The target is a methylated-DNA--[protein]-cysteine S-methyltransferase, a DNA repair protein, from a Patescibacteria bacterium. Its site combines an isoleucine-rich loop with neighbouring tyrosines and charged side chains, which a 63-residue minibinder meets mainly through helices 1 and 3.

Target sequence: MNRFQYRVLKLTSEIPKGSITTYKILAEKLGTKAYKAVGSALKNNPTPIIIPCHRVVKSNGELGGFSSKVYRKEDLLREEGIEIKNNKIINFKERVYRF

Starting binder sequence: SEEAIVKFMIKQFEKLLNEGPKSPKVKKIKKKFEKEKKKKRSPEEFRKVLRKLFIKFLKLKEK

Backbone model:
């Protein structure tokens, strides 16, 4: 595992249950504009539920991708009390976690 | 369900612990993981414990 992926996963682990963040916010916290590289690091996460990469979504409130074949991203988010309609987070601004 | 999620997390971490080299530091993490699996607590508390152990494991792999 490289240092960039480790840093992405470590920050992702800080997102609390019931909150979400965005690929842009993660990248900004890491001091980079490499949003696609952050997305790739999360997509290649070997342990998606231990590291809650399902809590990272797009800046427009859409869910984006998810690395698990066992669980759907929307199901995990709904279990945490997050409402989703038409692939978008309901009350997105209120759910955003900033490090 | 929260129990199913915890079972999935356990399986993921067991797989990673068993696939890698058996260094003394990894063995210590594995012993702690086995001890924590036996304690009764809420699924949320157990997830937090697992995440802390997993972050320690990832740090060993980063070096």
């Amino acid at each position: 595992m490289n240092r960039f992926q480790y840093r992405v996963l470590k920050l992702t682990s800080e997102i609390p249950k019931g909150s979400i963040t965005t690929y842009k916010i993660l990248a900004e916290k890491l001091g980079t504009k490499a949003y696609k590289a952050v997305g790739s690091a999360l997509k290649n996460n070997p342990t998606p539920i231990i590291i809650p990469c399902h809590r990272v979504v797009k800046s427009n409130g859409e869910l984006g991708g998810f690395s698990s074949k066992v669980y759907r991203k929307e199901d995990l988010l709904r279990e945490e009390g997050i409402e989703i309609k038409n692939n978008k987070i309901i009350n997105f601004k209120e759910r955003v976690y900033r490090f | 369900s929260e129990e199913a999620i915890v079972k999935f997390m356990i399986k993921q971490f067991e797989k990673l612990l068993n696939e890698g080299p058996k260094s003394p530091k990894v063995k210590k993490i594995k012993k702690k993981f086995e001890k924590e699996k036996k304690k009764k607590r809420s699924p949320e508390e157990f997830r937090k414990v697992l995440r802390k152990l997993f972050i320690k494991f990832l740090k060993l792999k980063e070096k």

All structures and binding effects here are computed predictions, not experimental findings. Residues belong to the binder unless labelled as the target's, and each candidate is made from, and compared with, the best design so far.

## Candidate 1

Q: A4 in helix 1 grazes target Y71, and K59 in helix 3 rests against target Y6. Could A4R+K59E give the binder a tighter hold?

A: Yes, a tighter hold is predicted, and both substitutions carry forward. E59 adds a hydrogen bond to target Y6, while R4 only brushes target V70 and Y71. A carboxylate may suit the basic surroundings of target Y6, though neither substitution is tested alone.

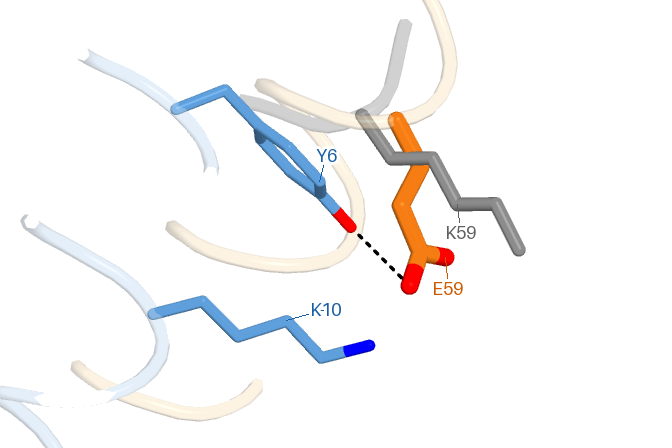
K59E beside target Y6 and K10, with the old side chain gray, the new one orange and target residues blue. Throughout, dashed lines are the polar contacts of just the one model drawn; the text follows the consensus of the predictions, so the two can differ.

## Candidate 2

Q: In helix 3, L50 contacts target I50, and I55 contacts target K10. Does L50I+I55N reduce affinity?

A: Yes, predicted affinity falls sharply, and the pair is dropped. No reliable bound arrangement emerges. Polar asparagine may be costly to bury where a hydrocarbon side chain sat.

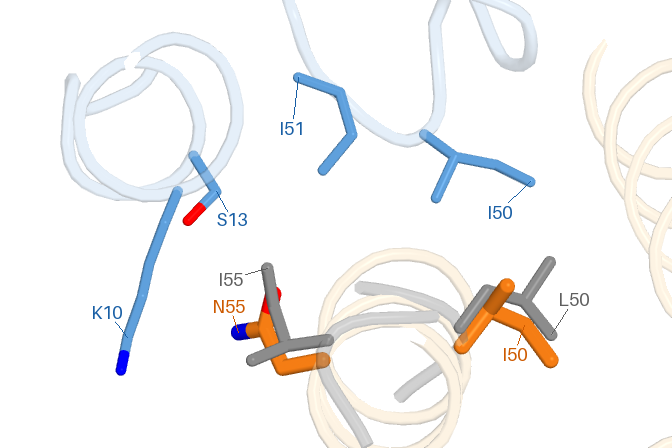
L50I+I55N with target K10, S13, I50 and I51.

## Candidate 3

Q: R47 in helix 3 lies against target I49 and I50, hydrogen-bonding to the latter's backbone, while E59 bonds to target Y6. How does binding shift, if at all, with R47K+E59D?

A: It shifts downward in the model, so neither is kept. K47 hardly reaches target I49, and D59 exchanges target Y6 for a salt bridge with target K10. Aspartate may be too short to cover the tyrosine well.

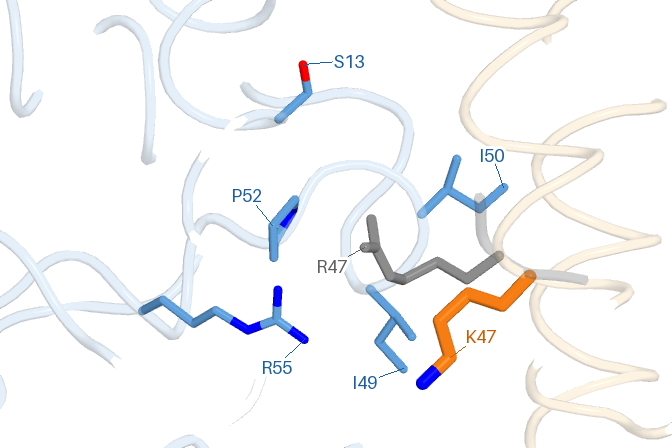
R47K with target I49, I50 and R55.

## Candidate 4

Q: R47 contacts target I49 and I50, and L58, further along helix 3, contacts target M1 and Y6. Does R47W+L58V hurt binding?

A: Yes, predicted binding suffers greatly, and the pair is discarded. The binder cannot be placed with confidence, so crowding by tryptophan and the shorter reach of valine remain only possible causes.

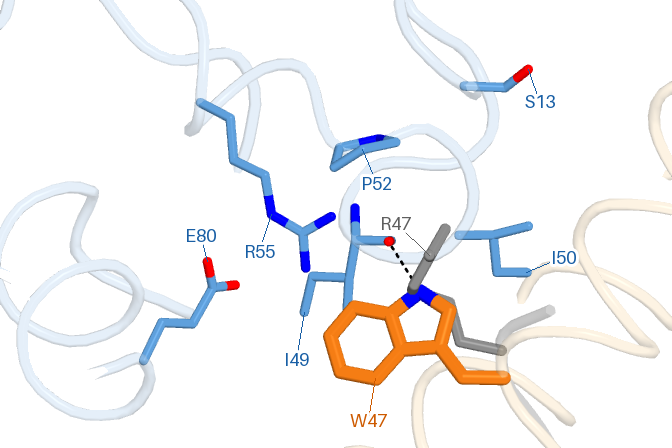
R47W with target I49, I50, P52 and R55.

## Candidate 5

Q: R47 touches target I49 and I50 but sits near positively charged target R55. E62, in the binder's tail, touches target Y6. Does R47M+E62A leave binding unchanged?

A: No, computed binding goes up, and both are retained. M47 makes no lasting contact, A62 still meets target Y6, and E2 regains a salt bridge with target K17. Relief of charge repulsion may outweigh the lost arginine contacts.

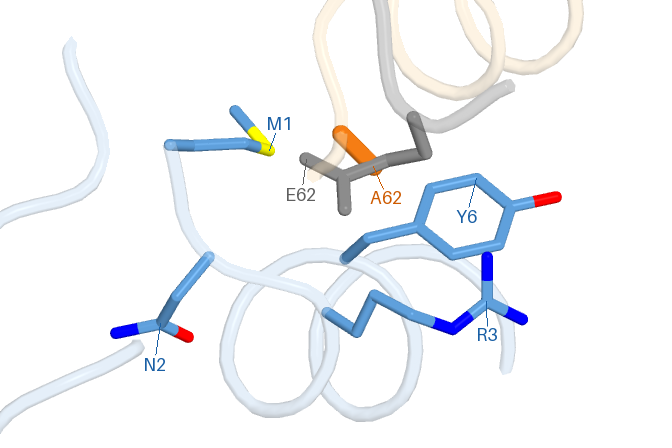
E62A with target R3 and Y6.

## Candidate 6

Q: R51 in helix 3 hydrogen-bonds to the backbone of target I49 and I50, and E59 leans on target Y6. Is R51W+E59K expected to increase affinity?

A: No; a large decrease is expected, and the pair is rejected. There is no dependable model of the complex. Rigid tryptophan probably cannot reproduce arginine's bonds to the loop, and restoring lysine may add to the cost.

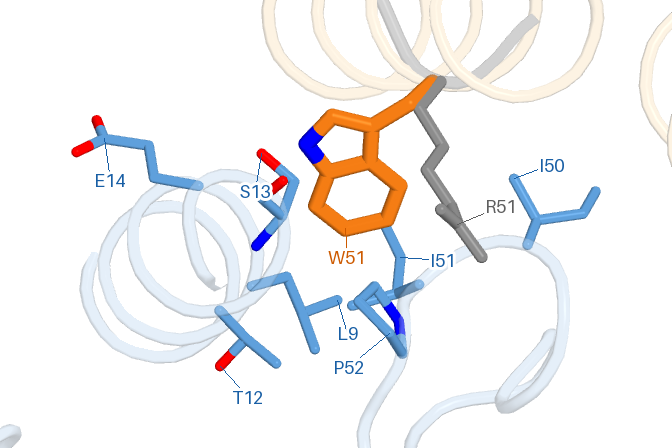
R51W, laid onto the earlier design's pose, with target S13, I50 and P52.

## Candidate 7

Q: E44 in helix 3 skims target K17, while I55 meets target K10 and S13. Could E44D+I55L tighten the hold?

A: No, the modelled hold is looser, and the pair is set aside. D44 forms a salt bridge with target K17 and L55 adds target I51, although F8 loses target I49. These contacts do not readily explain the decline.

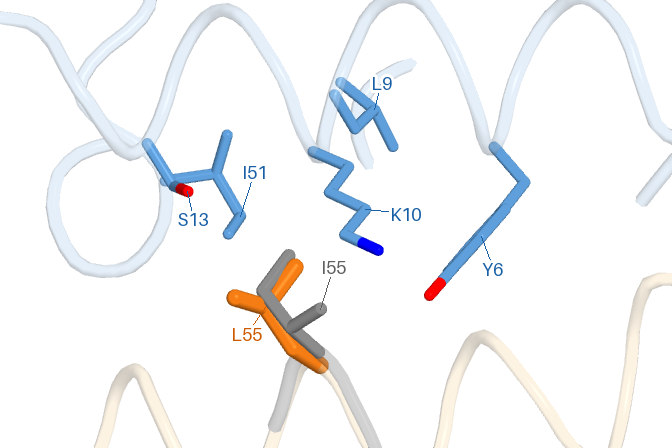
I55L with target K10, S13 and I51.

## Candidate 8

Q: E44 lightly touches target K17, and the terminal K63 shares a backbone-to-backbone hydrogen bond with target M1. Does E44W+K63W reduce affinity?

A: Yes, a steep reduction is predicted, so neither stays. Both tryptophans merely graze the target, and the terminal bond disappears. The large rings seem to find nowhere to bury themselves.

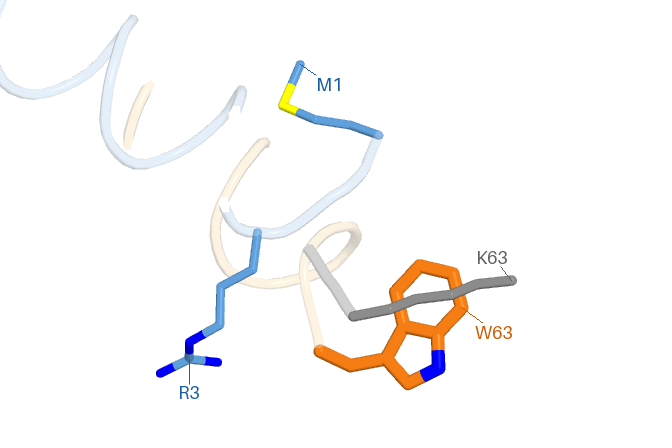
K63W with target M1 and R3.

## Candidate 9

Q: F13 in helix 1 brushes target I50, and K63 bonds to the backbone of target M1. Which way, if any, does binding shift with F13W+K63L?

A: Predicted binding shifts far downward, and the pair is dropped. W13 sits more fully against target I50, but L63 has no stable contact. A loosened tail may contribute, as may the extra bulk in helix 1.

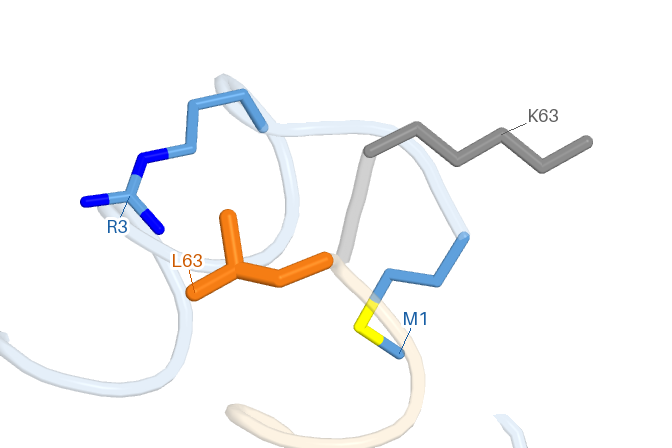
K63L with target M1 and R3.

## Candidate 10

Q: F54 in helix 3 covers target T47, I50 and I51, while I55 meets target K10 and S13. Does F54M+I55L hurt binding?

A: No, it helps in the model, and both carry forward. M54 keeps the same partners, L55 adds target I51, and L16 gains target T47. Since I55L also appears in the less favored candidate 7, flexible methionine may fit the loop better, alone or together with leucine.

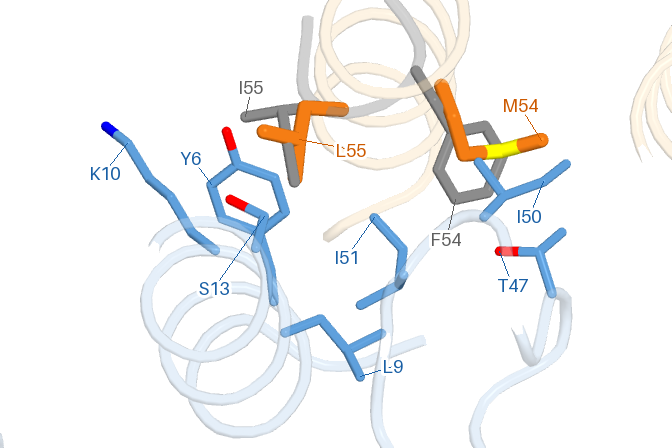
F54M+I55L with target K10, T47, I50 and I51.

## Candidate 11

Q: F8 in helix 1 nestles against target I49, V70 and Y71, while L50 now only grazes target I50. Does F8Y+L50F leave binding unchanged?

A: Yes, predicted binding is about the same, and neither is adopted. Y8 keeps target V70 and Y71 but loses target I49, and F50 remains marginal. The conserved aromatic ring at position 8 probably does much the same job.

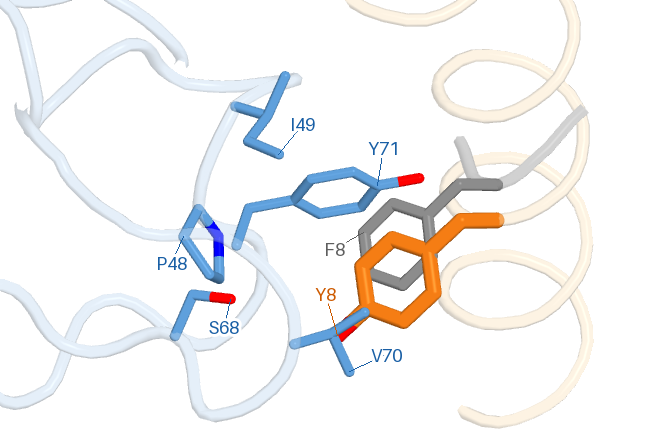
F8Y with target I49, V70 and Y71.

## Candidate 12

Q: I5 in helix 1 rests on target Y71, and E59 on target Y6. Is I5D+E59F expected to increase affinity?

A: No; a decrease is expected, and the pair is discarded. F59 stays against target Y6. D5 hydrogen-bonds to target Y71 but brings negative charge near target E79, and that repulsion may cost more than the bond returns.

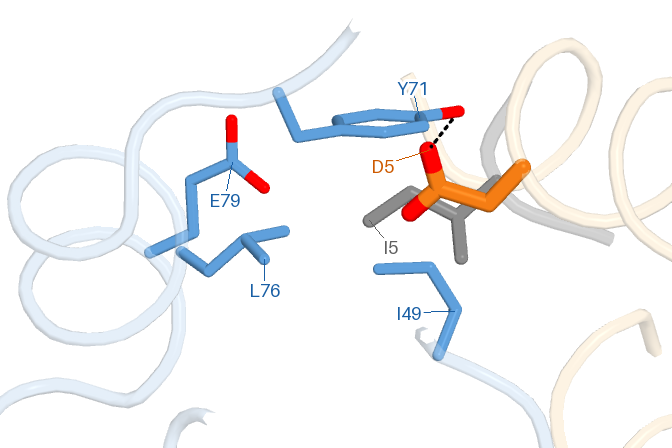
I5D with target Y71 and E79.

## Candidate 13

Q: M47 has no regular partner, and A62 touches target R3 and Y6. Could M47Q+A62I give a tighter hold?

A: Yes, the computed hold is tighter, and both are kept. Q47 remains unengaged, while I62 plausibly covers the same partners more fully than alanine. Elsewhere, R4 gains a salt bridge with target E79, and Q12 a hydrogen bond to the backbone of target P48, so the benefit may be distributed.

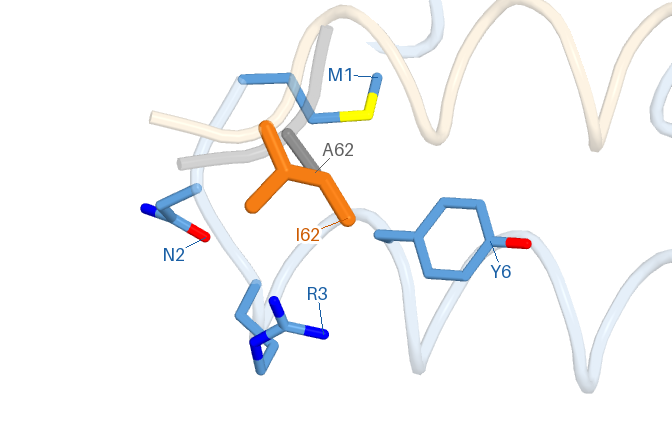
A62I with target R3 and Y6.

## Candidate 14

Q: L58 contacts target M1 and Y6, and I62 contacts target R3 and Y6. Does L58M+I62A reduce affinity?

A: Yes, it reduces predicted affinity, so neither stays. M58 additionally reaches target L9 and I51, and A62 keeps its partners, but the R4 salt bridge is lost. The smaller nonpolar surface at position 62 may be the cost.

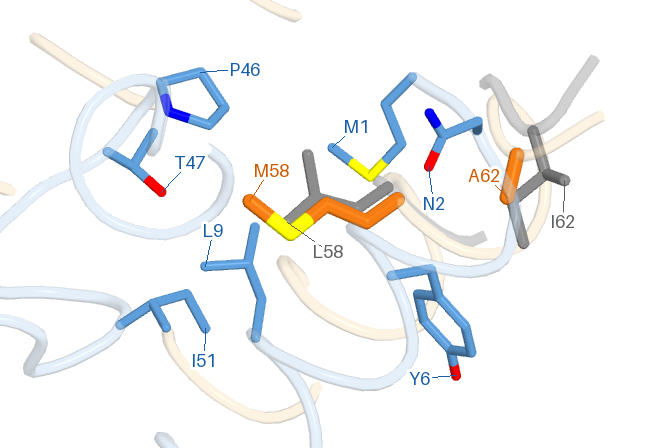
L58M+I62A with target M1, Y6, L9 and I51.

## Candidate 15

Q: F13 skims target I50, while R51 bonds to that residue's backbone and lies against target S13 and P52. How does binding shift, if at all, with F13L+R51K?

A: Modelled binding shifts downward, and the pair is rejected. L13 has no persistent contact, and K51 leaves the loop to hydrogen-bond with the backbone of target S13. Thinner coverage of target I50 from both positions may be responsible.

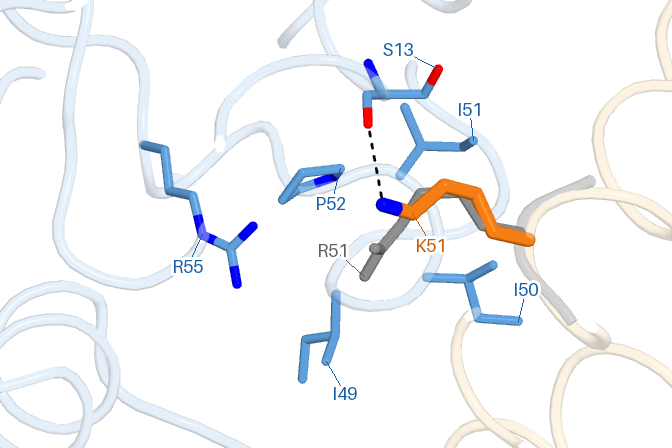
R51K with target S13, I50 and P52.

## Candidate 16

Q: E59 lies against target Y6, and K63 bonds to the backbone of target M1. Does E59W+K63V hurt binding?

A: No, predicted binding is essentially unchanged, and the best design so far stands. W59 still meets target Y6, and V63 preserves the terminal hydrogen bond. That backbone link may matter more than the lysine side chain.

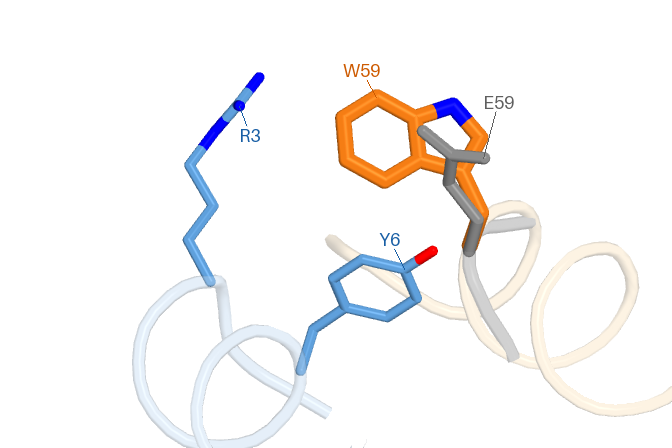
E59W with target R3 and Y6.

## Candidate 17

Q: R51 engages target S13, I50 and P52, and L58 touches target M1 and Y6. Does R51K+L58M leave binding unchanged?

A: Yes, it is about level in the model, and neither is adopted. K51 again bonds to target S13, and M58 adds target L9 and I51. This casts suspicion on I62A and F13L in candidates 14 and 15, although the present substitutions could be compensating for each other.

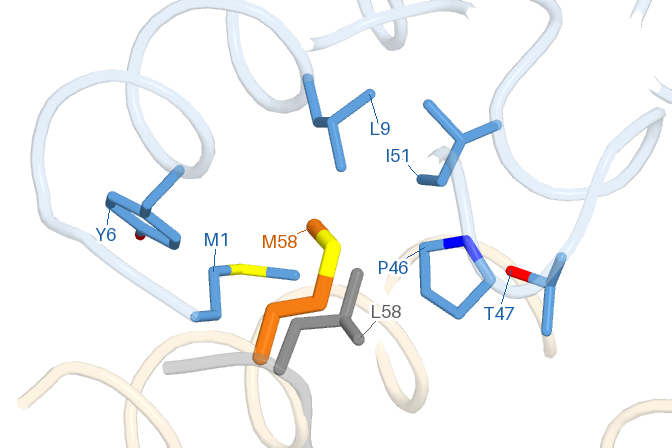
L58M with target M1, Y6, L9 and I51.

## Candidate 18

Q: M54 covers target T47, I50 and I51, and E59 meets target Y6. Is M54G+E59D expected to increase affinity?

A: No; a large decrease is expected, and the pair is dropped. D59 still touches target Y6, but G54 loses hold of the loop. Glycine probably leaves a gap in the hydrophobic interface and may destabilize the helix.

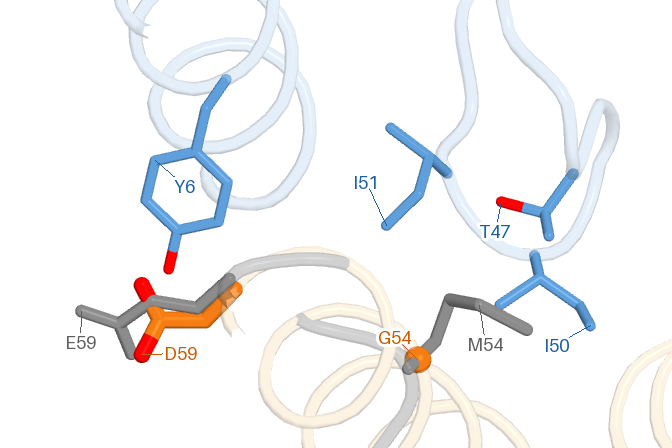
M54G+E59D with target Y6, T47, I50 and I51.

## Candidate 19

Q: Q12 in helix 1 contacts target T47 and I50 and bonds to the backbone of target P48. L58 meets target M1 and Y6. Could Q12H+L58I tighten the hold?

A: No, a looser hold is predicted, so neither is kept. H12 bonds to the backbone of target P46 instead, I58 adds target L9, and I5 loses target Y71. The altered shapes may seat helix 1 less well.

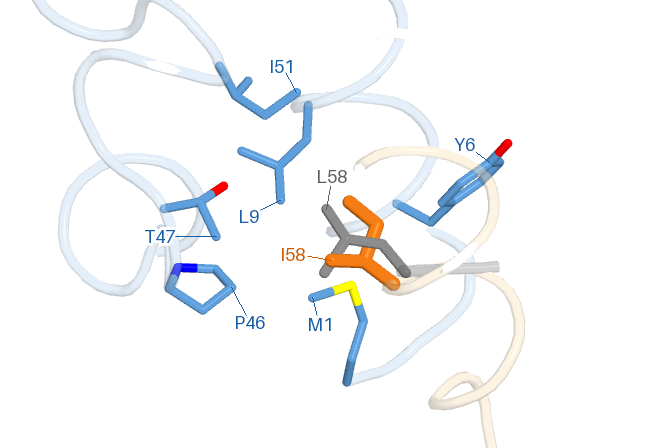
L58I with target M1, Y6 and L9.

## What the predictions favor

The best design overall is candidate 13, which carries A4R+R47Q+F54M+I55L+K59E+E62I. It is predicted to bind far better than the start, with a confidently modelled interface.

Final binder sequence: SEERIVKFMIKQFEKLLNEGPKSPKVKKIKKKFEKEKKKKRSPEEFQKVLRKLMLKFLELKIK

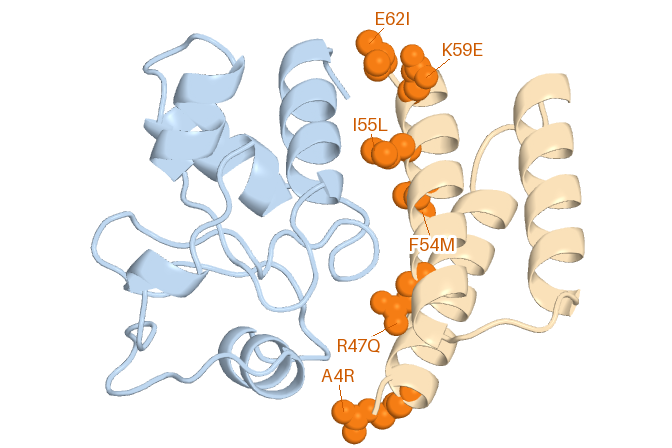
The final complex, with the target pale blue, the binder pale orange and side chains that differ from the start as orange spheres.

The predictions favor nonpolar coverage of the target's loop and first helix: M54 on target T47, I50 and I51, L55 on target K10 and I51, and L58 and I62 around target Y6. On helix 1, nonpolar I5 and an aromatic ring at position 8 cover target Y71, while M9 and L16 meet the loop.

Polar links complete the modelled interface. Q12 and R51 hydrogen-bond to the loop's backbone, E2 and R4 pair with target K17 and E79, and the backbone of residue 63 bonds to target M1. Position 47 fares best with a neutral, flexible side chain, and position 59 accepts glutamate or tryptophan.

Because substitutions come in pairs, individual blame is uncertain. With that caution, the predictions disfavor glycine at 54, asparagine at 55, aspartate at 5 or 59, tryptophan at 47 or 51, and changes that release the tail from target M1.